The target is the PIN-like domain-containing protein from Stenotrophomonas.

Target sequence: MEAVLNHVLIDYENVQPKTLAALRGVSFRVLVFVGVSQAKVSIEVAEALQALGPGARYVRCSGAGSNALDFHIAFYIGELSSKGPEDYFHIVSKDTGFDPLVHHLRARGLRVTRSPSVESLPMLRAAEQKAAKASAAVQNGAAAQTGGPAVAIAPINRVVEALRKQGSKRPASPKTLLNAIGAIYQGAMPVAEREHLVQQLQQRGWVRIHGSKVTYALPA

Starting binder sequence: SREKLERMLEIAAALLEFRLKKVRREIRELRRSGRSDADVRKAEEEIRNMFDLFDIFLEKYREYRRRQ

Co-folded model of the target and the binder:
């Protein structure tokens, strides 16, 4: 078994690195996530990746829209962490929207960070700062806030539980079902999100819509 | 493996939840500021796009389950 790997996951739409020479070590695996609108990469990036050989590859992201790379990065962290749960995962992106995901994964024991550039990767900065006297700034921001009622992966589970508790009072039409979902979240959930939850309920066979009527086969 | 697919889906779902939280906040701010319905509709379309992308990964999970 080889040593612990450093997976560098580059959001190319956000960060186009000019050099990757620092990532030549045998412990690095570089993935460059490229969206459907990226027709070209710079010759500098192409040469840098070629120089890394089998330690680097492109990932062409399927799907349209501004979030396609984000979901592919998250999906690949899931795949790679299953193979190497003690590996390091470095998201290279200036998009701080990754930071809640990074915090979530770290709370579950994964070694995940976000850096705004390749040059600011922690292992590279640590090597440059060896001569400097590093002060130990210990900030223990313990205890994550449990701010919302939502579980990270389970808004549908909350809806199913609420519907199960309603018994014979369950919504009988698609409109009242959407309203009931909204009420569970005190009106905070946008309509598009409510529509998606209904689609998920149908896809799982837990809800069936027949014209203007709704029937249920909720899981136990 | 099944455990691998469940972890992949869990992480994608976590990202979806965090991105939705941000867009929900933006919609509330747009409505509070009296901005046009066009701006709100654009944010709602972003939400639909995020769910469409997530459904791609959910379908991969369902295909695995069918092959058992």
């Amino acid at each position: 078994m080889e040593a612990v790997l450093n997976h560098v996951l580059i959001d190319y739409e956000n960060v186009q690195p000019k050099t990757l020479a620092a990532l030549r070590g045998v412990s690095f695996r570089v993935l460059v996530f490229v969206g459907v609108s990226q027709a070209k990469v710079s010759i500098e990036v192409a040469e840098a990746l070629q120089a890394l050989g089998p330690g680097a590859r492109y990932v062409r992201c399927s799907g349209a829209g501004s979030n396609a790379l984000d979901f592919h990065i998250a999906f690949y962290i899931g795949e790679l962490s299953s193979k190497g749960p003690e590996d390091y995962f470095h998201i290279v992106s200036k998009d701080t929207g990754f930071d809640p995901l990074v915090h979530h994964l770290r709370a579950r024991g994964l070694r995940v960070t976000r850096s705004p550039s390749v040059e600011s990767l922690p292992m590279l900065r640590a090597a440059e700062q060896k001569a400097a006297k590093a002060s130990a700034a210990v900030q223990n921001g313990a205890a994550a806030q449990t701010g919302g009622p939502a579980v990270a992966i389970a808004p549908i589970n909350r809806v199913v539980e609420a519907l199960r508790k309603q018994g014979s009072k369950r919504p009988a039409s698609p409109k009242t079902l959407l309203n009931a979902i909204g009420a569970i979240y005190q009106g905070a959930m946008p309509v598009a999100e409510r529509e998606h939850l209904v689609q998920q309920l149908q896809q799982r066979g837990w809800v069936r819509i027949h014209g203007s009527k709704v029937t249920y086969a909720l899981p136990a | 493996s099944r455990e691998k697919l469940e972890r992949m889906l869990e992480i994608a779902a976590a990202l979806l939840e965090f991105r939705l939280k941000k867009v929900r906040r933006e919609i509330r701010e747009l409505r509070r500021s009296g901005r046009s319905d066009a701006d709100v509709r654009k944010a709602e379309e972003e939400i639909r796009n995020m769910f469409d992308l997530f459904d791609i990964f959910l379908e991969k999970y369902r295909e695995y389950r069918r092959r058992q």

Every structure and every effect described here is computed: the effects come from a structure prediction model's view of the interface, and no experiment has confirmed any of them.

The first variant is Ala14Trp/Phe57Leu. Ala14, on the binder's first helix, packs on the target's His104, while Phe57, on the second helix, lies against the target's Phe71 and Phe75. The variant is predicted to bind the target far better, and it becomes the working design. Trp14 now covers target residues Pro100, Leu101 and His104 and also hydrogen-bonds to His104. Leu57 keeps both phenylalanines and adds His72. The likely reason is a larger nonpolar contact area, though the two mutations arrive together and neither can claim the gain. A few first-helix contacts are lost along the way, including Lys4 with target Glu79.

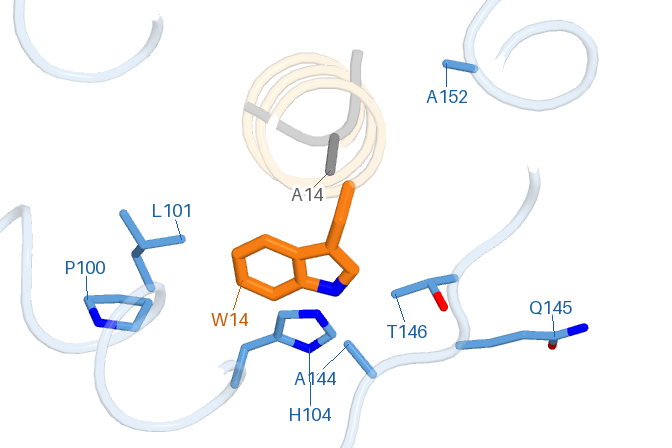
Close-up of Ala14Trp beside the target's Pro100, Leu101 and His104, with the old side chain in gray, the new one in orange and the target's residues in blue. These views use one predicted model apiece and draw its polar contacts as dashes; the text counts only contacts that most of the models share.

Leu16Val/Arg31Ile changes two first-helix positions. Leu16 packs on the target's Phe71; Arg31 has no lasting contact with the target. It would seem from the model that this pair leaves affinity for the target far lower, so the working design stands. The model no longer places the complex with confidence, which means no new contacts can be read. Valine is shorter than leucine and may fill the space by Phe71 less well, but the loss of a charge at position 31 came with it.

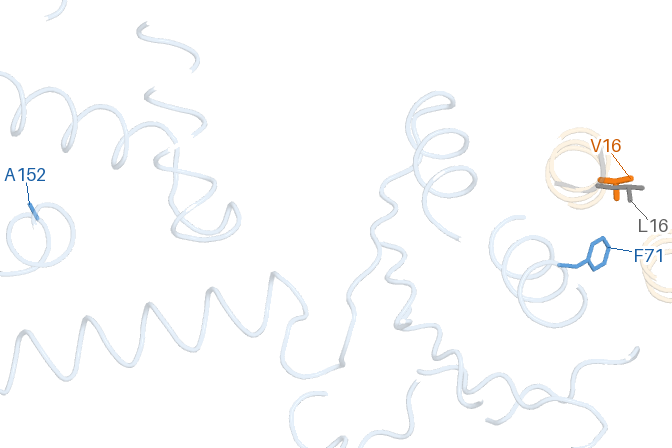
Close-up of Leu16Val near the target's Phe71 and Ala152.

Glu10Gln/Leu15Ala/Arg24Leu touches three working contacts on the first helix. Glu10 forms a salt bridge with the target's Arg108, Leu15 packs on target Asp70 and Phe71, and Arg24 packs on Pro190 and pairs with Glu193. Against the working design, this variant loses heavily on predicted affinity and is set aside. The binding pose becomes uncertain. The mutations remove two charged partners and much of a nonpolar side chain, which plausibly explains the fall, but nothing here separates the three.

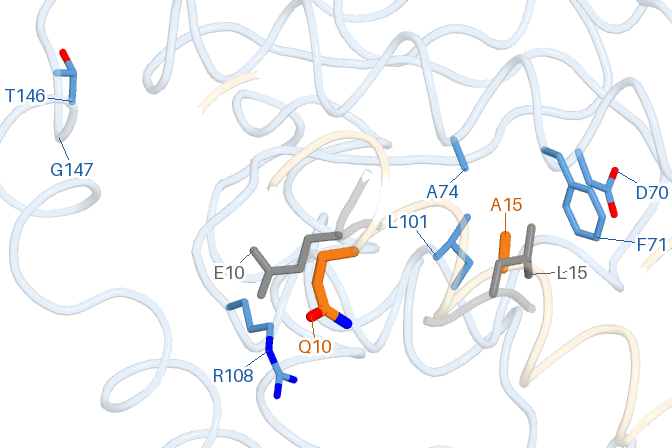
Close-up of Leu15Ala and Glu10Gln, with the target's Asp70, Phe71 and Arg108 among the residues drawn.

In Arg19Ala/Asp55Asn, Arg19 on the first helix holds a salt bridge with the target's Asp70, and Asp55 on the second helix makes only glancing contact with target His196 and Gln200. In silico, the variant's affinity declines far below that of the working design, which is kept. No dependable pose emerges. Alanine cannot answer the negative charge of Asp70, so the lost salt bridge is the likelier cause, although the change at position 55 cannot be excluded.

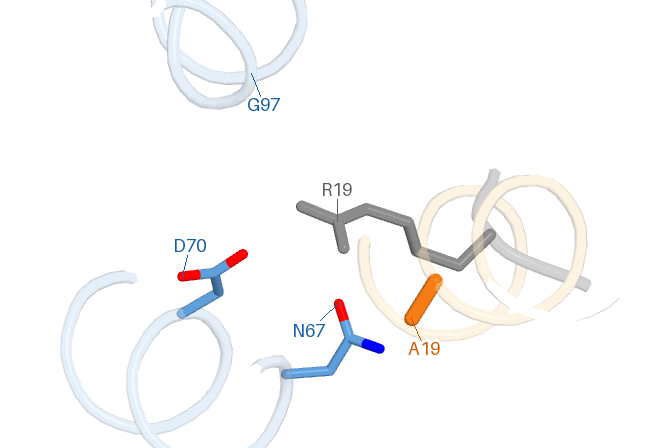
Close-up of Arg19Ala near the target's Asn67, Asp70 and Gly97.

Glu10Arg/Ala12Lys/Arg48Trp returns to position 10. Glu10 still pairs with the target's Arg108, Ala12 lightly touches target Phe71 and Ala74, and Arg48, on the second helix, packs on Ala192 and pairs with Glu195. The variant is predicted to bind the target far worse, and the working design does not change. The model cannot settle on a bound arrangement. Arg10 would bring positive charge toward the target's positive Arg108, a probable source of repulsion, while Trp48 gives up the charge that met Glu195. The shares of blame stay unknown.

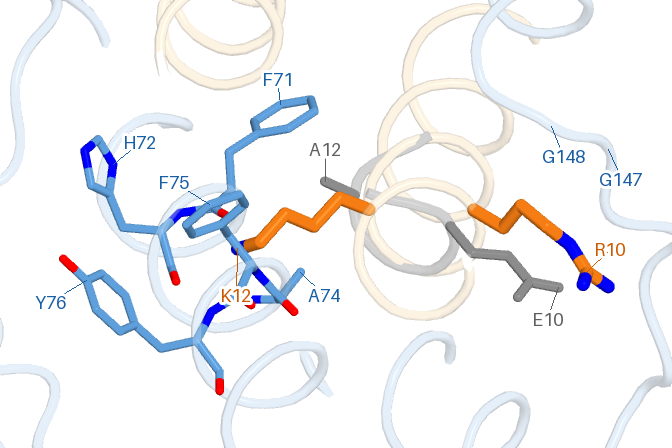
Close-up of Glu10Arg and Ala12Lys, with the variant laid onto the earlier design's pose and the target's Phe71, Ala74 and Phe75 among the residues drawn.

Glu10Val/Ile47Val/Phe54Gln combines the Arg108 salt bridge with two second-helix positions. Ile47 packs on the target's Pro190 and Ala192; Phe54 has no steady partner on the target. It would seem, in the model's estimate, that the three together leave affinity far lower, and they are not carried forward. Again the pose is too unsure to interpret. Valine has no charge to offer Arg108, which may be the main cost, but the other two mutations prevent a firm attribution.

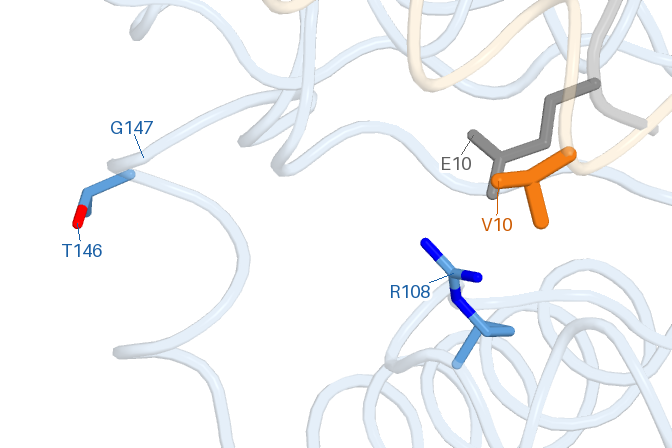
Close-up of Glu10Val near the target's Arg108, Thr146 and Gly147.

Trp14Ala/Leu53Ile/Tyr61Leu puts the original alanine back at position 14 and changes two second-helix residues. Trp14 packs on target Pro100, Leu101 and His104, with a hydrogen bond to His104; Leu53 packs on Gly63, Asn67, Ala68 and Phe71; Tyr61 only grazes Phe75. Against the working design, the variant wins on predicted affinity by a wide margin and takes its place. Ala14 now makes only slight contact with Leu101 and His104. Ile53 keeps Gly63, Ala68 and Phe71, and Leu61 packs properly on Phe75. On the first helix, Lys4 regains Glu79, and Arg7 packs on Gly78 and Ser81. A better nonpolar fit at Phe75 may help, but the contacts do not show which mutation matters most.

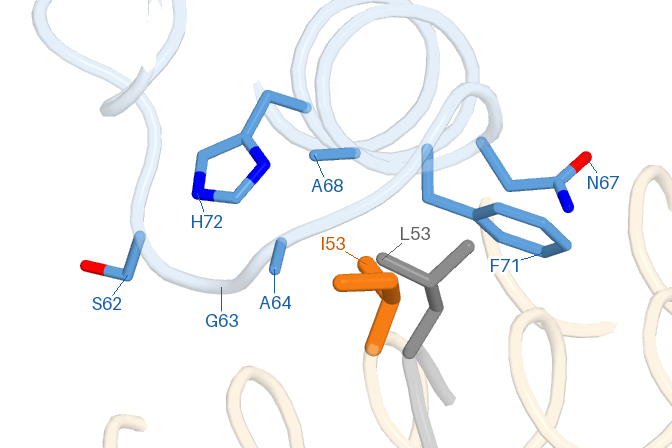
Close-up of Leu53Ile among the target's Gly63, Ala68 and Phe71.

Met50Gln/Ile53Asn/Ile56Met stays on the second helix. Met50 packs on the target's Asn67 and Phe71, Ile53 on Gly63, Ala68 and Phe71, and Ile56 on Ser62. In silico, the variant's affinity falls far below the working design's, so the latter remains. Gln50 hardly reaches its old partners, Asn53 loses Gly63, and Met56 adds Gly63. Tyr64 and Glu46 gain hydrogen bonds to target Glu79 and Asn67, but Leu20 and Arg24 lose their packing on Glu193 and Pro190. Two polar side chains now sit where nonpolar ones met Phe71, a likely but unisolated reason.

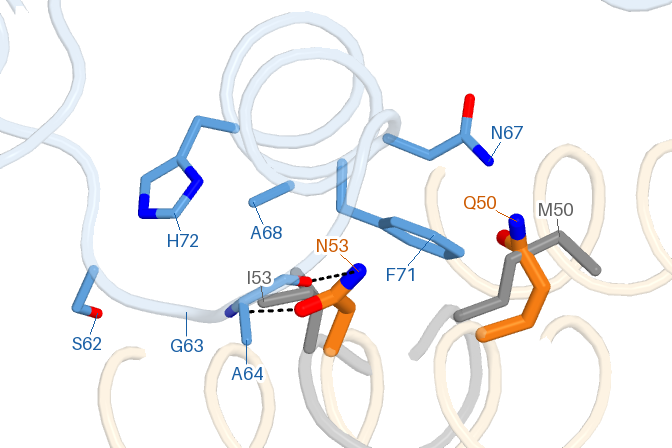
Close-up of Ile53Asn and Met50Gln near the target's Asn67, Ala68 and Phe71.

Arg7His/Ile11Val makes two milder changes on the first helix. Arg7 packs on the target's Gly78, Ser81 and Ser82; Ile11 packs on Ala74, Ile77, Gly78 and Leu105. The variant is predicted to bind the target about as well, and the working design is retained. His7 keeps Gly78 and Ser82 and hydrogen-bonds to Ser81. Val11 keeps everything but Ile77, and Lys4 loses its packing on Glu79. The near tie probably reflects how much of the original contact and polarity survives.

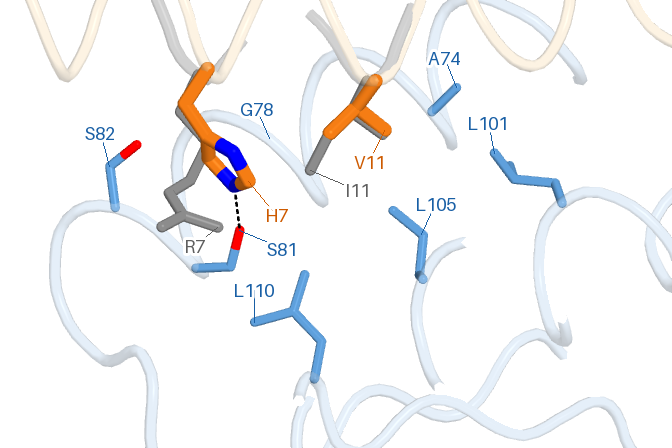
Close-up of Ile11Val and Arg7His near the target's Ala74, Gly78, Ser81 and Leu105.

In Arg19Ser/Lys22Arg, Arg19 pairs with the target's Asp70 and Asp95 and packs on Gly97, whereas Lys22 has no steady contact. It would seem that the pair leaves predicted affinity for the target far lower, and it is dropped. Ser19 merely brushes Phe71, and Arg22 merely brushes Asn67. Serine is short and uncharged, so it cannot replace either salt bridge; that is the likely reason, since position 22 matters little to the contacts before or after.

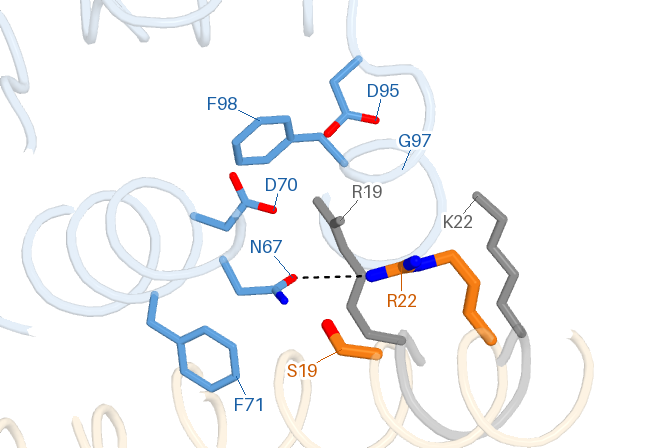
Close-up of Arg19Ser and Lys22Arg near the target's Asn67, Asp70, Asp95 and Gly97.

Ala12Leu/Met50Gln/Ile56Met revisits two second-helix mutations with a new first-helix partner. Ala12 touches target Phe71 and Ala74 lightly, Met50 packs on Asn67 and Phe71, and Ile56 packs on Ser62. Against the working design, the variant loses on predicted affinity, plainly rather than drastically, and is not adopted. Leu12 packs on Phe71, Ala74 and Phe75, while Gln50 and Met56 keep their neighbors. Arg7 loses Gly78 and Ser81, and Ile11 loses Ile77. Other contacts are gained, so the contact pattern does not fully explain the result.

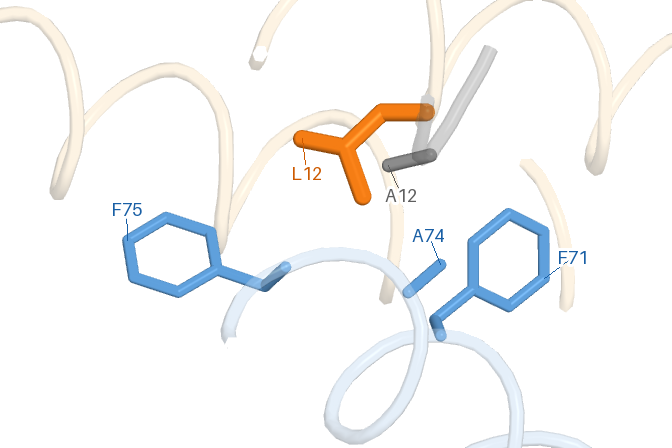
Close-up of Ala12Leu against the target's Phe71, Ala74 and Phe75.

Arg19Ser/Lys21Ala pairs the same serine with a different neighbor. Arg19 bridges to the target's Asp70 and Asp95 and packs on Gly97; Lys21 has no steady target contact. In silico, the variant's affinity declines far relative to the working design, which continues unchanged. This time the model gives no reliable pose. Loss of the positive charge facing two aspartates is again the most probable cause.

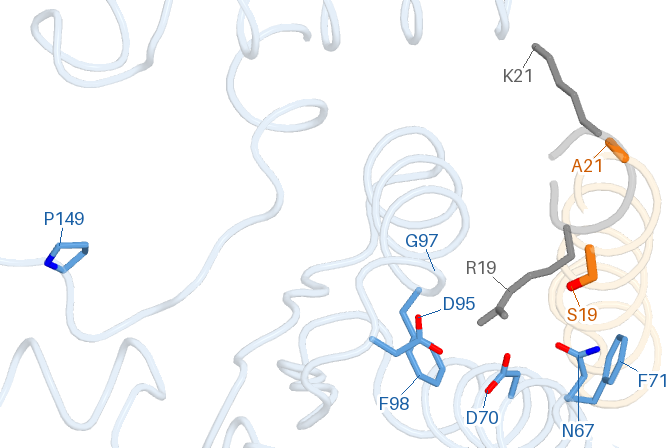
Close-up of Arg19Ser and Lys21Ala near the target's Asp70, Asp95 and Gly97.

Glu10His/Leu16Phe alters two first-helix contacts. Glu10 forms its salt bridge with the target's Arg108, and Leu16 packs on Phe71 and Ile153. The variant is predicted to bind the target far worse, so the working design holds. His10 hydrogen-bonds to His104 and packs on Arg108, but without the negative charge. Phe16 keeps Phe71 and loses Ile153. On the second helix, Asn49 loses its hydrogen bonds to Ala64 and Asn67. The lost charge pairing may contribute, though the larger Phe16 is an equally open suspect.

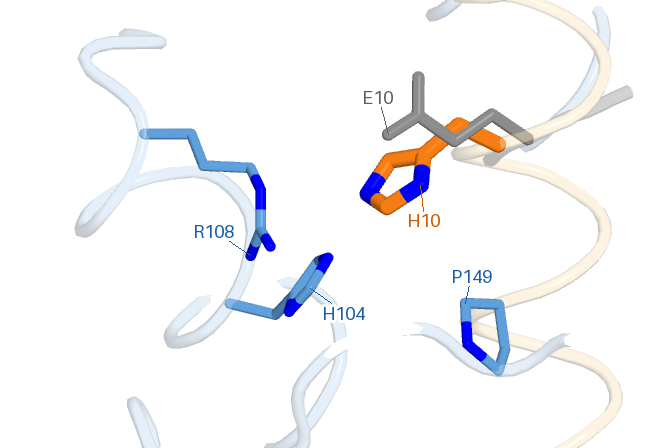
Close-up of Glu10His near the target's His104, Arg108 and Pro149.

Lys4Phe/Phe18Tyr/Met50Leu spans both helices. Lys4 packs on the target's Glu79 and Ser82, Phe18 on Pro100, Leu101 and His104, and Met50 on Asn67 and Phe71. It would seem, by prediction, that the trio leaves affinity far lower, and the working design is kept. The model is unsure how the variant sits on the target. Tyr18 would add a polar hydroxyl in a largely nonpolar patch, which may hurt, but the three effects cannot be told apart.

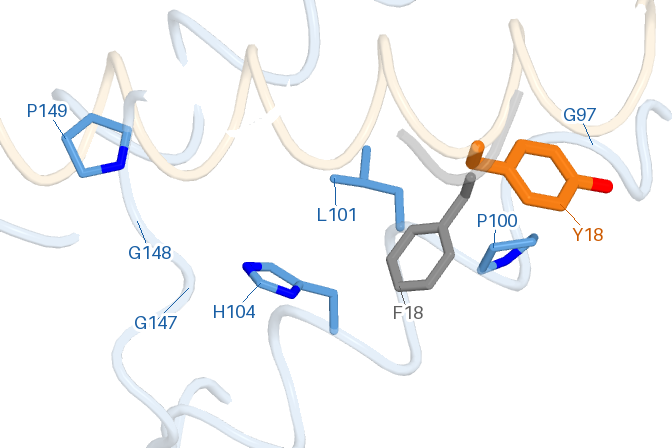
Close-up of Phe18Tyr near the target's Pro100, Leu101 and His104.

In Ile11Leu/Leu16Ile/Glu17Gly, Ile11 packs on the target's Ala74, Ile77, Gly78 and Leu105, Leu16 on Phe71 and Ile153, and Glu17 on Val151. Against the working design, the variant loses by a wide margin on predicted affinity and goes no further. The bound pose cannot be trusted. Glycine removes a whole side chain and tends to loosen helices, a possible reason, but the reshaped nonpolar residues at 11 and 16 may matter too.

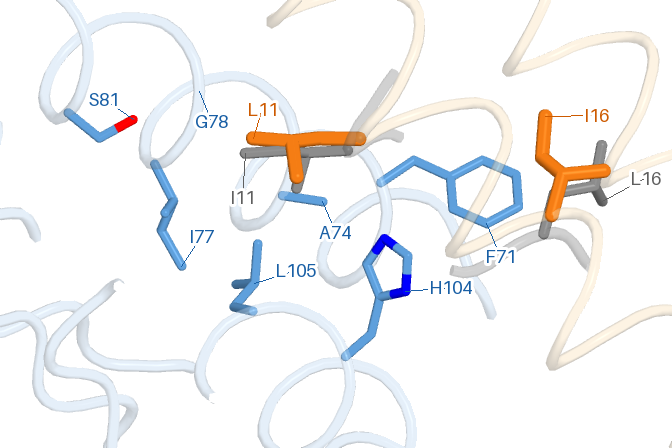
Close-up of Ile11Leu and Leu16Ile near the target's Phe71, Ala74, Ile77 and Leu105.

The overall best is therefore the Trp14Ala/Leu53Ile/Tyr61Leu variant. It differs from the starting binder by Leu53Ile, Phe57Leu and Tyr61Leu, and is predicted to bind far better than that start.

Final binder sequence: SREKLERMLEIAAALLEFRLKKVRREIRELRRSGRSDADVRKAEEEIRNMFDIFDILLEKLREYRRRQ

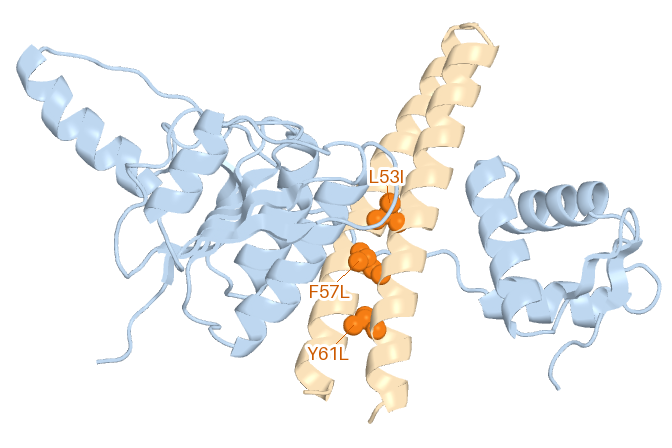
The whole final complex, with the target in pale blue, the binder in pale orange and the side chains that differ from the start shown as orange spheres.

What this target wants, as far as the predictions go, is a nonpolar core framed by matched charges. The core centers on target Phe71 and Phe75, met by binder Leu15, Leu16, Met50, Ile53, Leu57 and Leu61. The predictions favor keeping these side chains nonpolar. Shape may matter as well: valine, phenylalanine and isoleucine at position 16 all appear in variants that fall far, though always with other mutations. Glutamine at position 50 appears only in losing variants, and so does leucine there.

Around the core, the predictions favor a positive residue at position 19, facing target Asp70 and Asp95. Alanine and serine there accompany large losses every time, twice beside a neighbor with no steady target contact, which makes this the best supported lesson. They also favor a negative residue at position 10, facing target Arg108: glutamine, arginine, valine and histidine all come with large losses, never alone. Arg24 and Arg48, opposite target Glu193 and Glu195, look worth keeping on weaker evidence.

Some positions seem more forgiving. Histidine at 7 and valine at 11 together cost little, and position 14 accepts tryptophan or alanine in designs that improve. Phe18 is best left as it is, against target Pro100, Leu101 and His104, until a variant tests it alone. The things to avoid are uncharged or like-charged replacements at the salt bridges, polar side chains against Phe71, and several changes at once to contacts that already work.